Scientist: A phenylalanine stands out in this largely helical site on a Campylobacter DUF1018 domain-containing protein, its oily ring right beside a glutamate. The binder is an antibody Fv, numbered sequentially along each chain.

The target is: MTKKQRLLRNSLLARIHLHPFYKSAFEVGAWSEFLENSFKTNSSANLSIKELILLLDIMNGKDAIIDEIDYKGRARLNPNLATQKQITKCLSLKDELNYSDAKFREFVFKNTKKMLWKLEMINSFTKGELSKLISIMSKIKAWRDKR

The starting binder is: VH: EVKLHQSGAELVNPGASVKISCKAPGYPFRLFAFEWVKQRPGHGLEWIGEIYQRNGNTNYNEKFKDKATFTADTSSNTAYMQLSSLTSDDSAVYYCAKLTLAYWGQGTTVTVSS VL: DIELTQSPSSMYASLGERVTITCKASQDVGNYVNWFQQKPGKSPKTLIYHASNLFDGVPSRFSGSGSGQDYSLIISSLEFEDMGIYYCLQRYRGLYTFGGGTKLELK

Colleague: Every structure and outcome here comes from computation, not from experiment. The parent is the best design so far. Binder residues carry their chain's name, and all others are the target's.

Scientist: Take heavy-chain F29L+L31I+Y52W with light-chain F55R. Heavy-chain Leu31 touches target Phe21, Phe34 and Ile58, heavy-chain Tyr52 meets Asn37, and neither replaced phenylalanine holds a contact. True or false: this would boost affinity.

Colleague: True, predicted affinity goes up, and this becomes the parent. Heavy-chain Ile31 keeps the same partners, while heavy-chain Trp52 spans Glu33, Phe34 and Asn37. The other two contribute little contact. The broader ring may help, though no substitution is isolated.

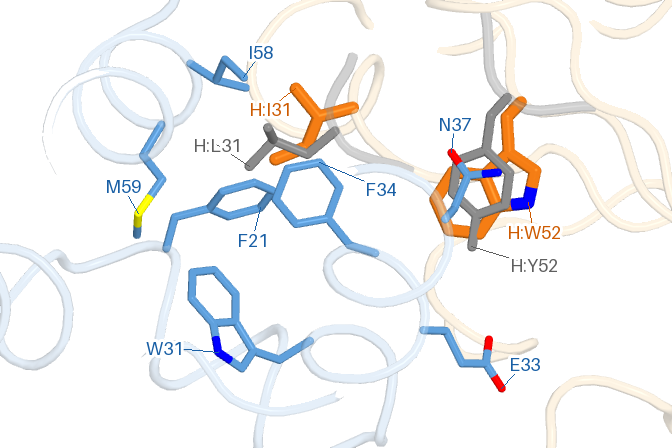
Heavy-chain L31I+Y52W, with old side chains gray, new ones orange, and target residues including Phe21, Phe34 and Asn37 blue. Here and below, any dashes link polar atoms that lie close in one sampled model; some don't hold up in repeat predictions, and the text doesn't count them.

Scientist: Does heavy-chain I31Y+W52S, replacing those two neighbours of Phe34, compromise recognition?

Colleague: Yes, predicted recognition suffers badly, and no reliable binding arrangement emerges. Serine probably gives up the ring's packing, and tyrosine may crowd the hydrophobic patch.

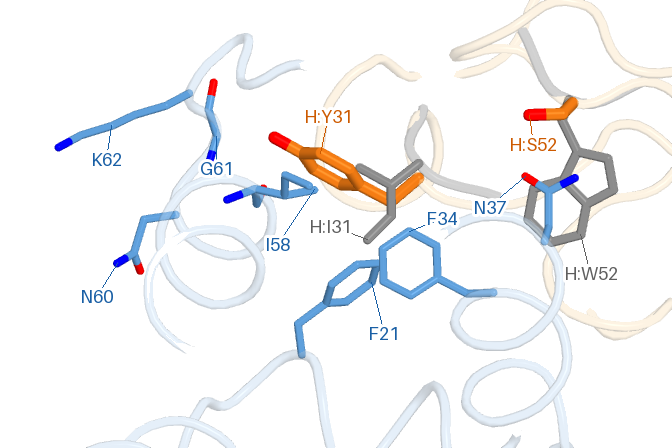
Heavy-chain I31Y+W52S laid onto the parent's pose, near target Phe21, Phe34, Asn37 and Ile58.

Scientist: Heavy-chain Tyr27 lies along Met59 to Gly61, heavy-chain Arg54 touches Ile58 and Ala64, and heavy-chain Thr100 hydrogen-bonds to Glu33 and the Ala30 backbone. What would you expect from Y27R+R54L+T100A?

Colleague: Expect stronger binding, probably; this is the new parent. In a shifted pose, heavy-chain Arg27 bonds to the Gly61 backbone and forms a salt bridge with Asp63. The leucine rests against Ile58 and the alanine against Ala30. Charge pairing and nonpolar packing plausibly outweigh the lost hydrogen bonds.

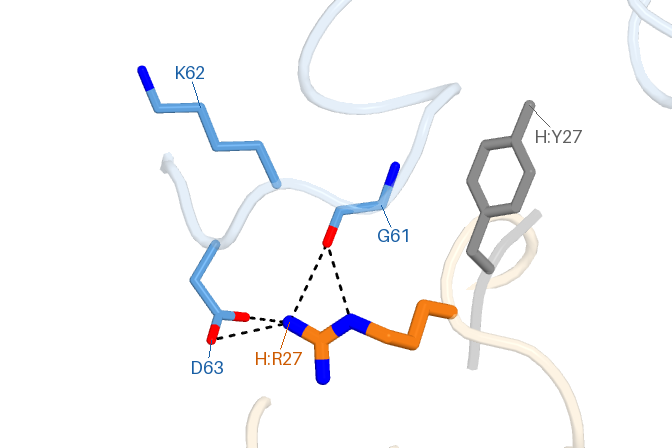
Heavy-chain Y27R near target Gly61, Lys62 and Asp63, with the old binder laid onto the new pose.

Scientist: Light-chain Arg91 pairs with Glu33, and light-chain Tyr92 grazes Asp101. Does the R91W+Y92D mutant bind more tightly than the parent?

Colleague: No, far less tightly in the prediction. The tryptophan lies against Glu33 and Glu36, the aspartate finds no partner, and the pose moves. Covering acidic residues without a balancing charge is probably costly.

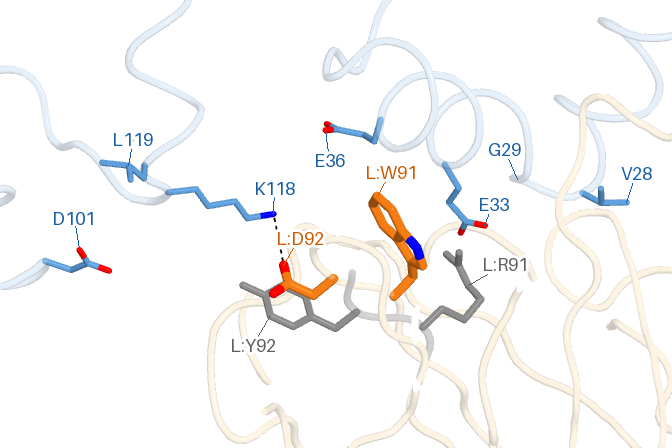
Light-chain R91W+Y92D with target Glu33, Glu36 and Asp101.

Scientist: Heavy-chain Ile31 now touches Phe34 and Ile58, and heavy-chain Trp52 still covers Glu33, Phe34 and Asn37. True or false: I31L+W52L would boost affinity.

Colleague: False; computed affinity drops sharply, with no dependable pose. The starting binder accommodates leucine at heavy-chain 31, so suspicion falls on losing the ring at 52.

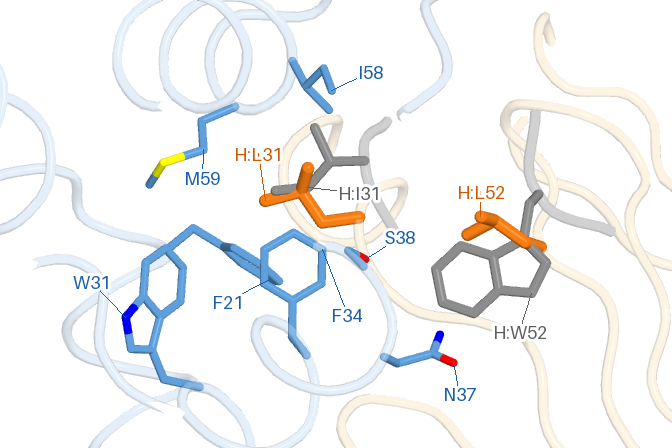
Heavy-chain I31L+W52L with target Trp31, Phe34, Asn37 and Ile58.

Scientist: Consider heavy-chain L54V with light-chain Y32S+Y96F. The leucine touches Ile58, light-chain Tyr96 hydrogen-bonds to Glu33, and light-chain Tyr32 has no stable partner. Is recognition compromised?

Colleague: Yes, modelled recognition is compromised. The valine moves to Ile66, adding a backbone hydrogen bond, the phenylalanine only brushes Glu33, and the serine stays free. Leaving Ile58 may matter, but the effects cannot be separated.

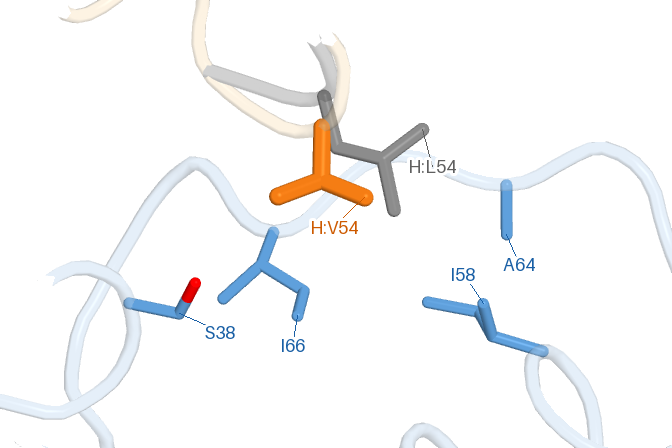
Heavy-chain L54V with target Ser38, Ile58, Ala64 and Ile66.

Scientist: What would you expect from heavy-chain R27Y+L29F+W52Y+L54F? The old residues meet, respectively, Gly61 and Asp63, Phe21, the Phe34 region, and Ile58.

Colleague: Expect weaker binding, likely. Heavy-chain Tyr27 hydrogen-bonds to His19 but lacks the Asp63 salt bridge, and heavy-chain Phe54 leaves Ile58 for Ala64 to Ile66. Those losses could explain it, since the other two rings still reach Phe21 and Phe34.

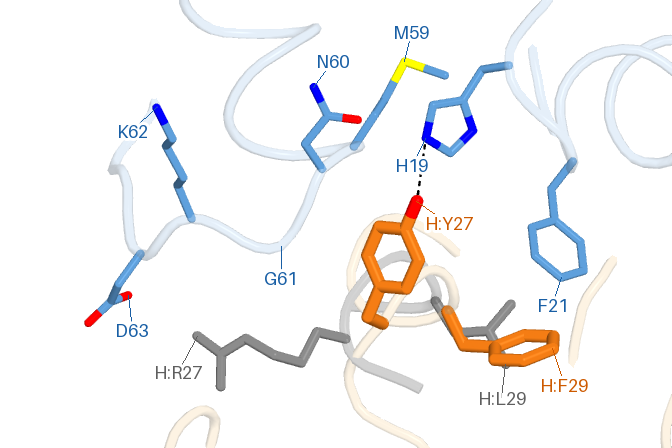
Heavy-chain R27Y+L29F with target His19, Phe21, Met59 and Asp63.

Scientist: Take heavy-chain R30I+L54W+Y103F with light-chain R91H. The arginines pair with Asp63 and Glu33 respectively, the leucine touches Ile58, and the tyrosine skims Ser24. Does this mutant bind more tightly?

Colleague: No, less tightly, as modelled. The tryptophan gains broad contact, including Phe34, Ser38 and Phe39, while the phenylalanine makes none. The isoleucine reaches Ile58 and the histidine bonds to the Val28 backbone. Both salt bridges vanish, which extra packing apparently cannot repay.

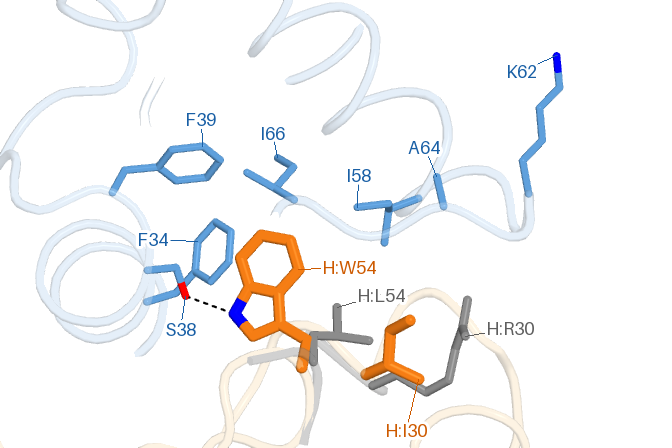
Heavy-chain R30I+L54W with target Phe34, Ser38, Phe39 and Ile58.

Scientist: True or false: heavy-chain L54D+N57R with light-chain D28N would boost affinity. The leucine sits against Ile58, while the old asparagine and aspartate just graze Asn37 and Arg105.

Colleague: False; predicted affinity goes down. Heavy-chain Asp54 merely brushes Ile65 and Ile66, heavy-chain Arg57 approaches Lys40, and light-chain Asn28 is unengaged. A charge beside hydrophobic residues and repulsion from the lysine are both plausible penalties.

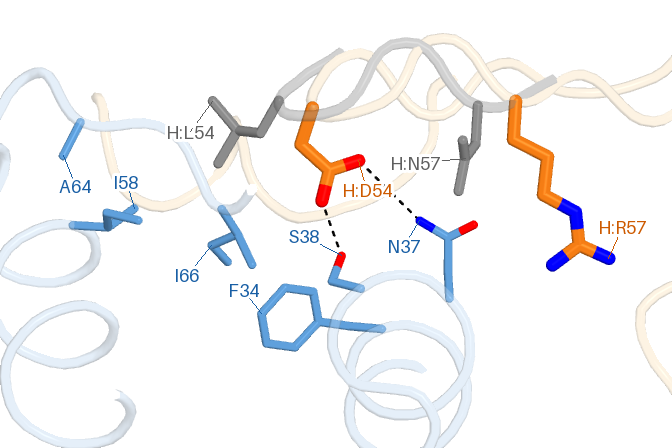
Heavy-chain L54D+N57R with target Asn37, Ile58 and Ile66.

Scientist: Light-chain Val29 has no lasting contact, whereas light-chain Tyr96 hydrogen-bonds to Glu33. Does V29I+Y96H compromise recognition?

Colleague: No, predicted recognition improves, and both substitutions carry forward. Neither new residue holds the target, so their own contacts don't explain it. Elsewhere, light-chain Arg91 and Tyr92 gain hydrogen bonds to Lys118 and Arg105, suggesting an indirect effect on the loop.

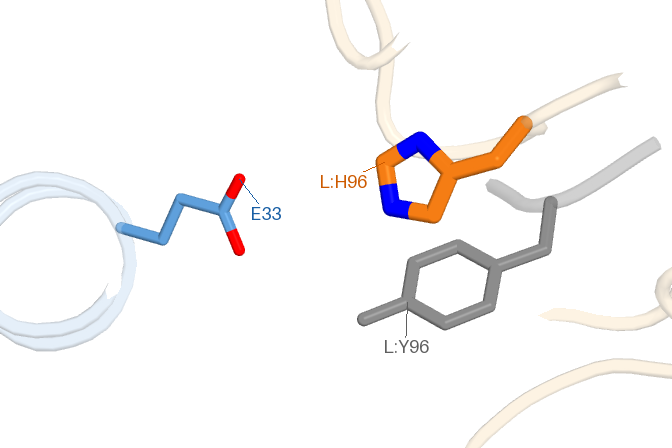
Light-chain Y96H with target Glu33.

Scientist: What would you expect from heavy-chain L29W+Y103H with light-chain G30W+R91K? In order, the old residues touch Phe21, bond to Ser24, graze Trp117, and hold Glu33 and Lys118.

Colleague: Expect weaker binding, likely. Heavy-chain Trp29 keeps Phe21, light-chain Trp30 reaches Asp101, Arg105 and Leu116, and the lysine still pairs with Glu33. However, hydrogen bonds to Ser24, Arg105, Trp117 and Lys118 disappear, perhaps outweighing the added surface.

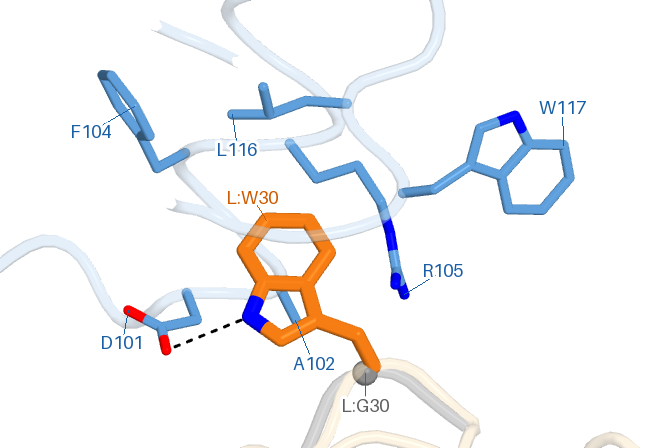
Light-chain G30W near target Asp101, Arg105 and Leu116, with the old binder laid onto the new pose.

Scientist: Consider heavy-chain F32L+N57V+L99I with light-chain R91T. The phenylalanine nestles among target Ala25, Ala30, Trp31 and Phe34, and the asparagine grazes Asn37. The old leucine meets Ser24, Ala25 and Ala30, and the arginine holds Glu33. Is binding tighter?

Colleague: No, it is predicted to be far weaker, with no trustworthy pose to inspect. Removing a central ring and a salt bridge together is a likely cause.

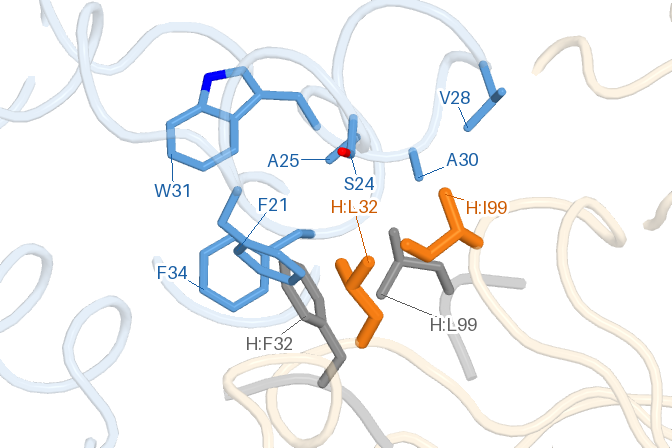
Heavy-chain F32L+L99I with target Ala25, Ala30, Trp31 and Phe34.

Scientist: True or false: heavy-chain L29S+N57G+L99M+A100L would boost affinity. The first two positions touch Phe21 and, faintly, Asn37; the others cover Ser24, Ala25 and Ala30.

Colleague: False; computed affinity falls. The serine still meets Phe21 and the glycine touches nothing, while the methionine adds Val28 and the new leucine adds Gly29 and Glu33. These contacts don't explain the decline, though serine would bury less of Phe21.

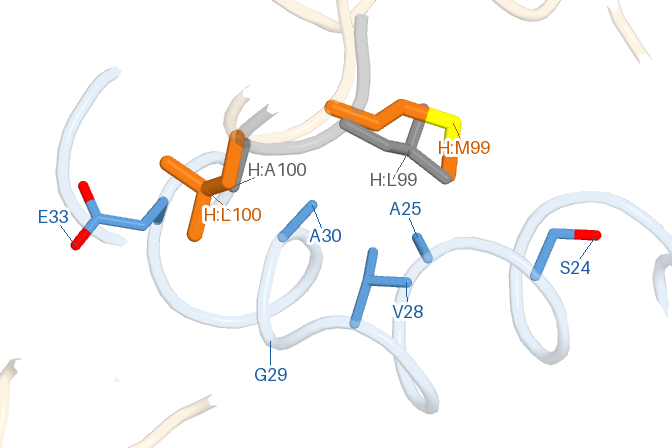
Heavy-chain L99M+A100L with target Val28, Gly29, Ala30 and Glu33.

Scientist: Does heavy-chain L99I with light-chain Y32K compromise recognition? The leucine covers Ser24, Ala25 and Ala30, and the tyrosine now lies against Trp117 and Lys118.

Colleague: No, modelled recognition improves, making this the parent. The isoleucine keeps Ser24 and Ala25, and the lysine has no stable partner. Heavy-chain Ile31 regains Ile58, and light-chain Thr46 and His50 reach Val28 and Gly29, so the benefit may come from the surrounding interface settling.

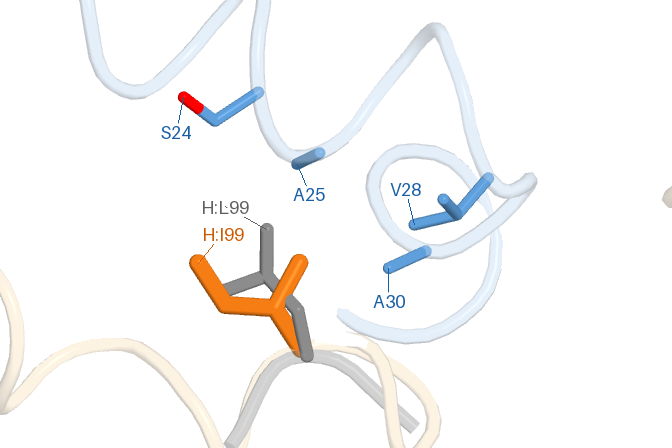
Heavy-chain L99I with target Ser24, Ala25, Val28 and Ala30.

Scientist: Heavy-chain Arg27 holds Gly61 and Asp63, and heavy-chain Trp52 covers Phe34 and Asn37. Does R27I+W52F bind more tightly than the parent?

Colleague: No, about as tightly by prediction, so the parent stays. The isoleucine finds Phe21, and the phenylalanine meets Glu33 and Asn37. Both salt bridges to Asp63 go, but heavy-chain Leu29 gains His19 and Met59, so packing may compensate.

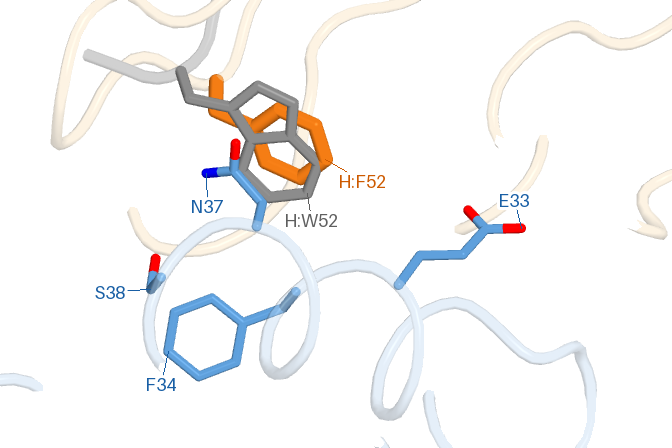
Heavy-chain W52F with target Glu33, Phe34, Asn37 and Ser38.

Scientist: Which design comes out best overall?

Colleague: The one carrying heavy-chain Y27R+F29L+L31I+Y52W+R54L+L99I+T100A and light-chain V29I+Y32K+F55R+Y96H. It is predicted to bind far better than the start, with a confidently modelled interface.

Its sequence is: VH: EVKLHQSGAELVNPGASVKISCKAPGRPLRIFAFEWVKQRPGHGLEWIGEIWQLNGNTNYNEKFKDKATFTADTSSNTAYMQLSSLTSDDSAVYYCAKIALAYWGQGTTVTVSS VL: DIELTQSPSSMYASLGERVTITCKASQDIGNKVNWFQQKPGKSPKTLIYHASNLRDGVPSRFSGSGSGQDYSLIISSLEFEDMGIYYCLQRYRGLHTFGGGTKLELK

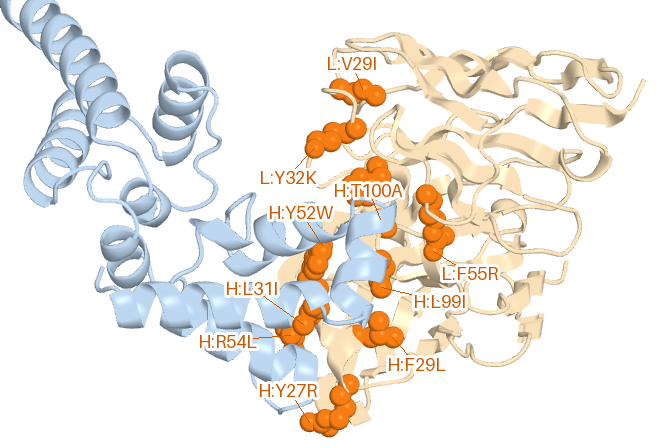
The whole final complex, with the target pale blue, the binder pale orange, and side chains that differ from the start as orange spheres.

Scientist: So what does this target want from a binder?

Colleague: The predictions favor a hydrophobic core around target Phe34 and Ile58, with aromatic rings at heavy-chain 32 and 52, isoleucine at heavy-chain 31 and leucine at heavy-chain 54. Heavy-chain Pro28 and Leu29 cover Phe21, while heavy-chain Ile99 and Ala100 suit the small residues Ser24, Ala25 and Ala30.

Around that core, they favor arginines facing acids: light-chain 91 at Glu33, light-chain 55 at Glu27, and heavy-chain 27 and 30 at Asp63, although that last pairing looks replaceable by packing. They disfavor mutants that remove the core rings, replace light-chain Arg91, put aspartate at heavy-chain 54 or bring positive charge near Lys40. Because the substitutions come in groups, each preference is an inference, and a bulkier side chain with more contacts is no guarantee of better predicted binding.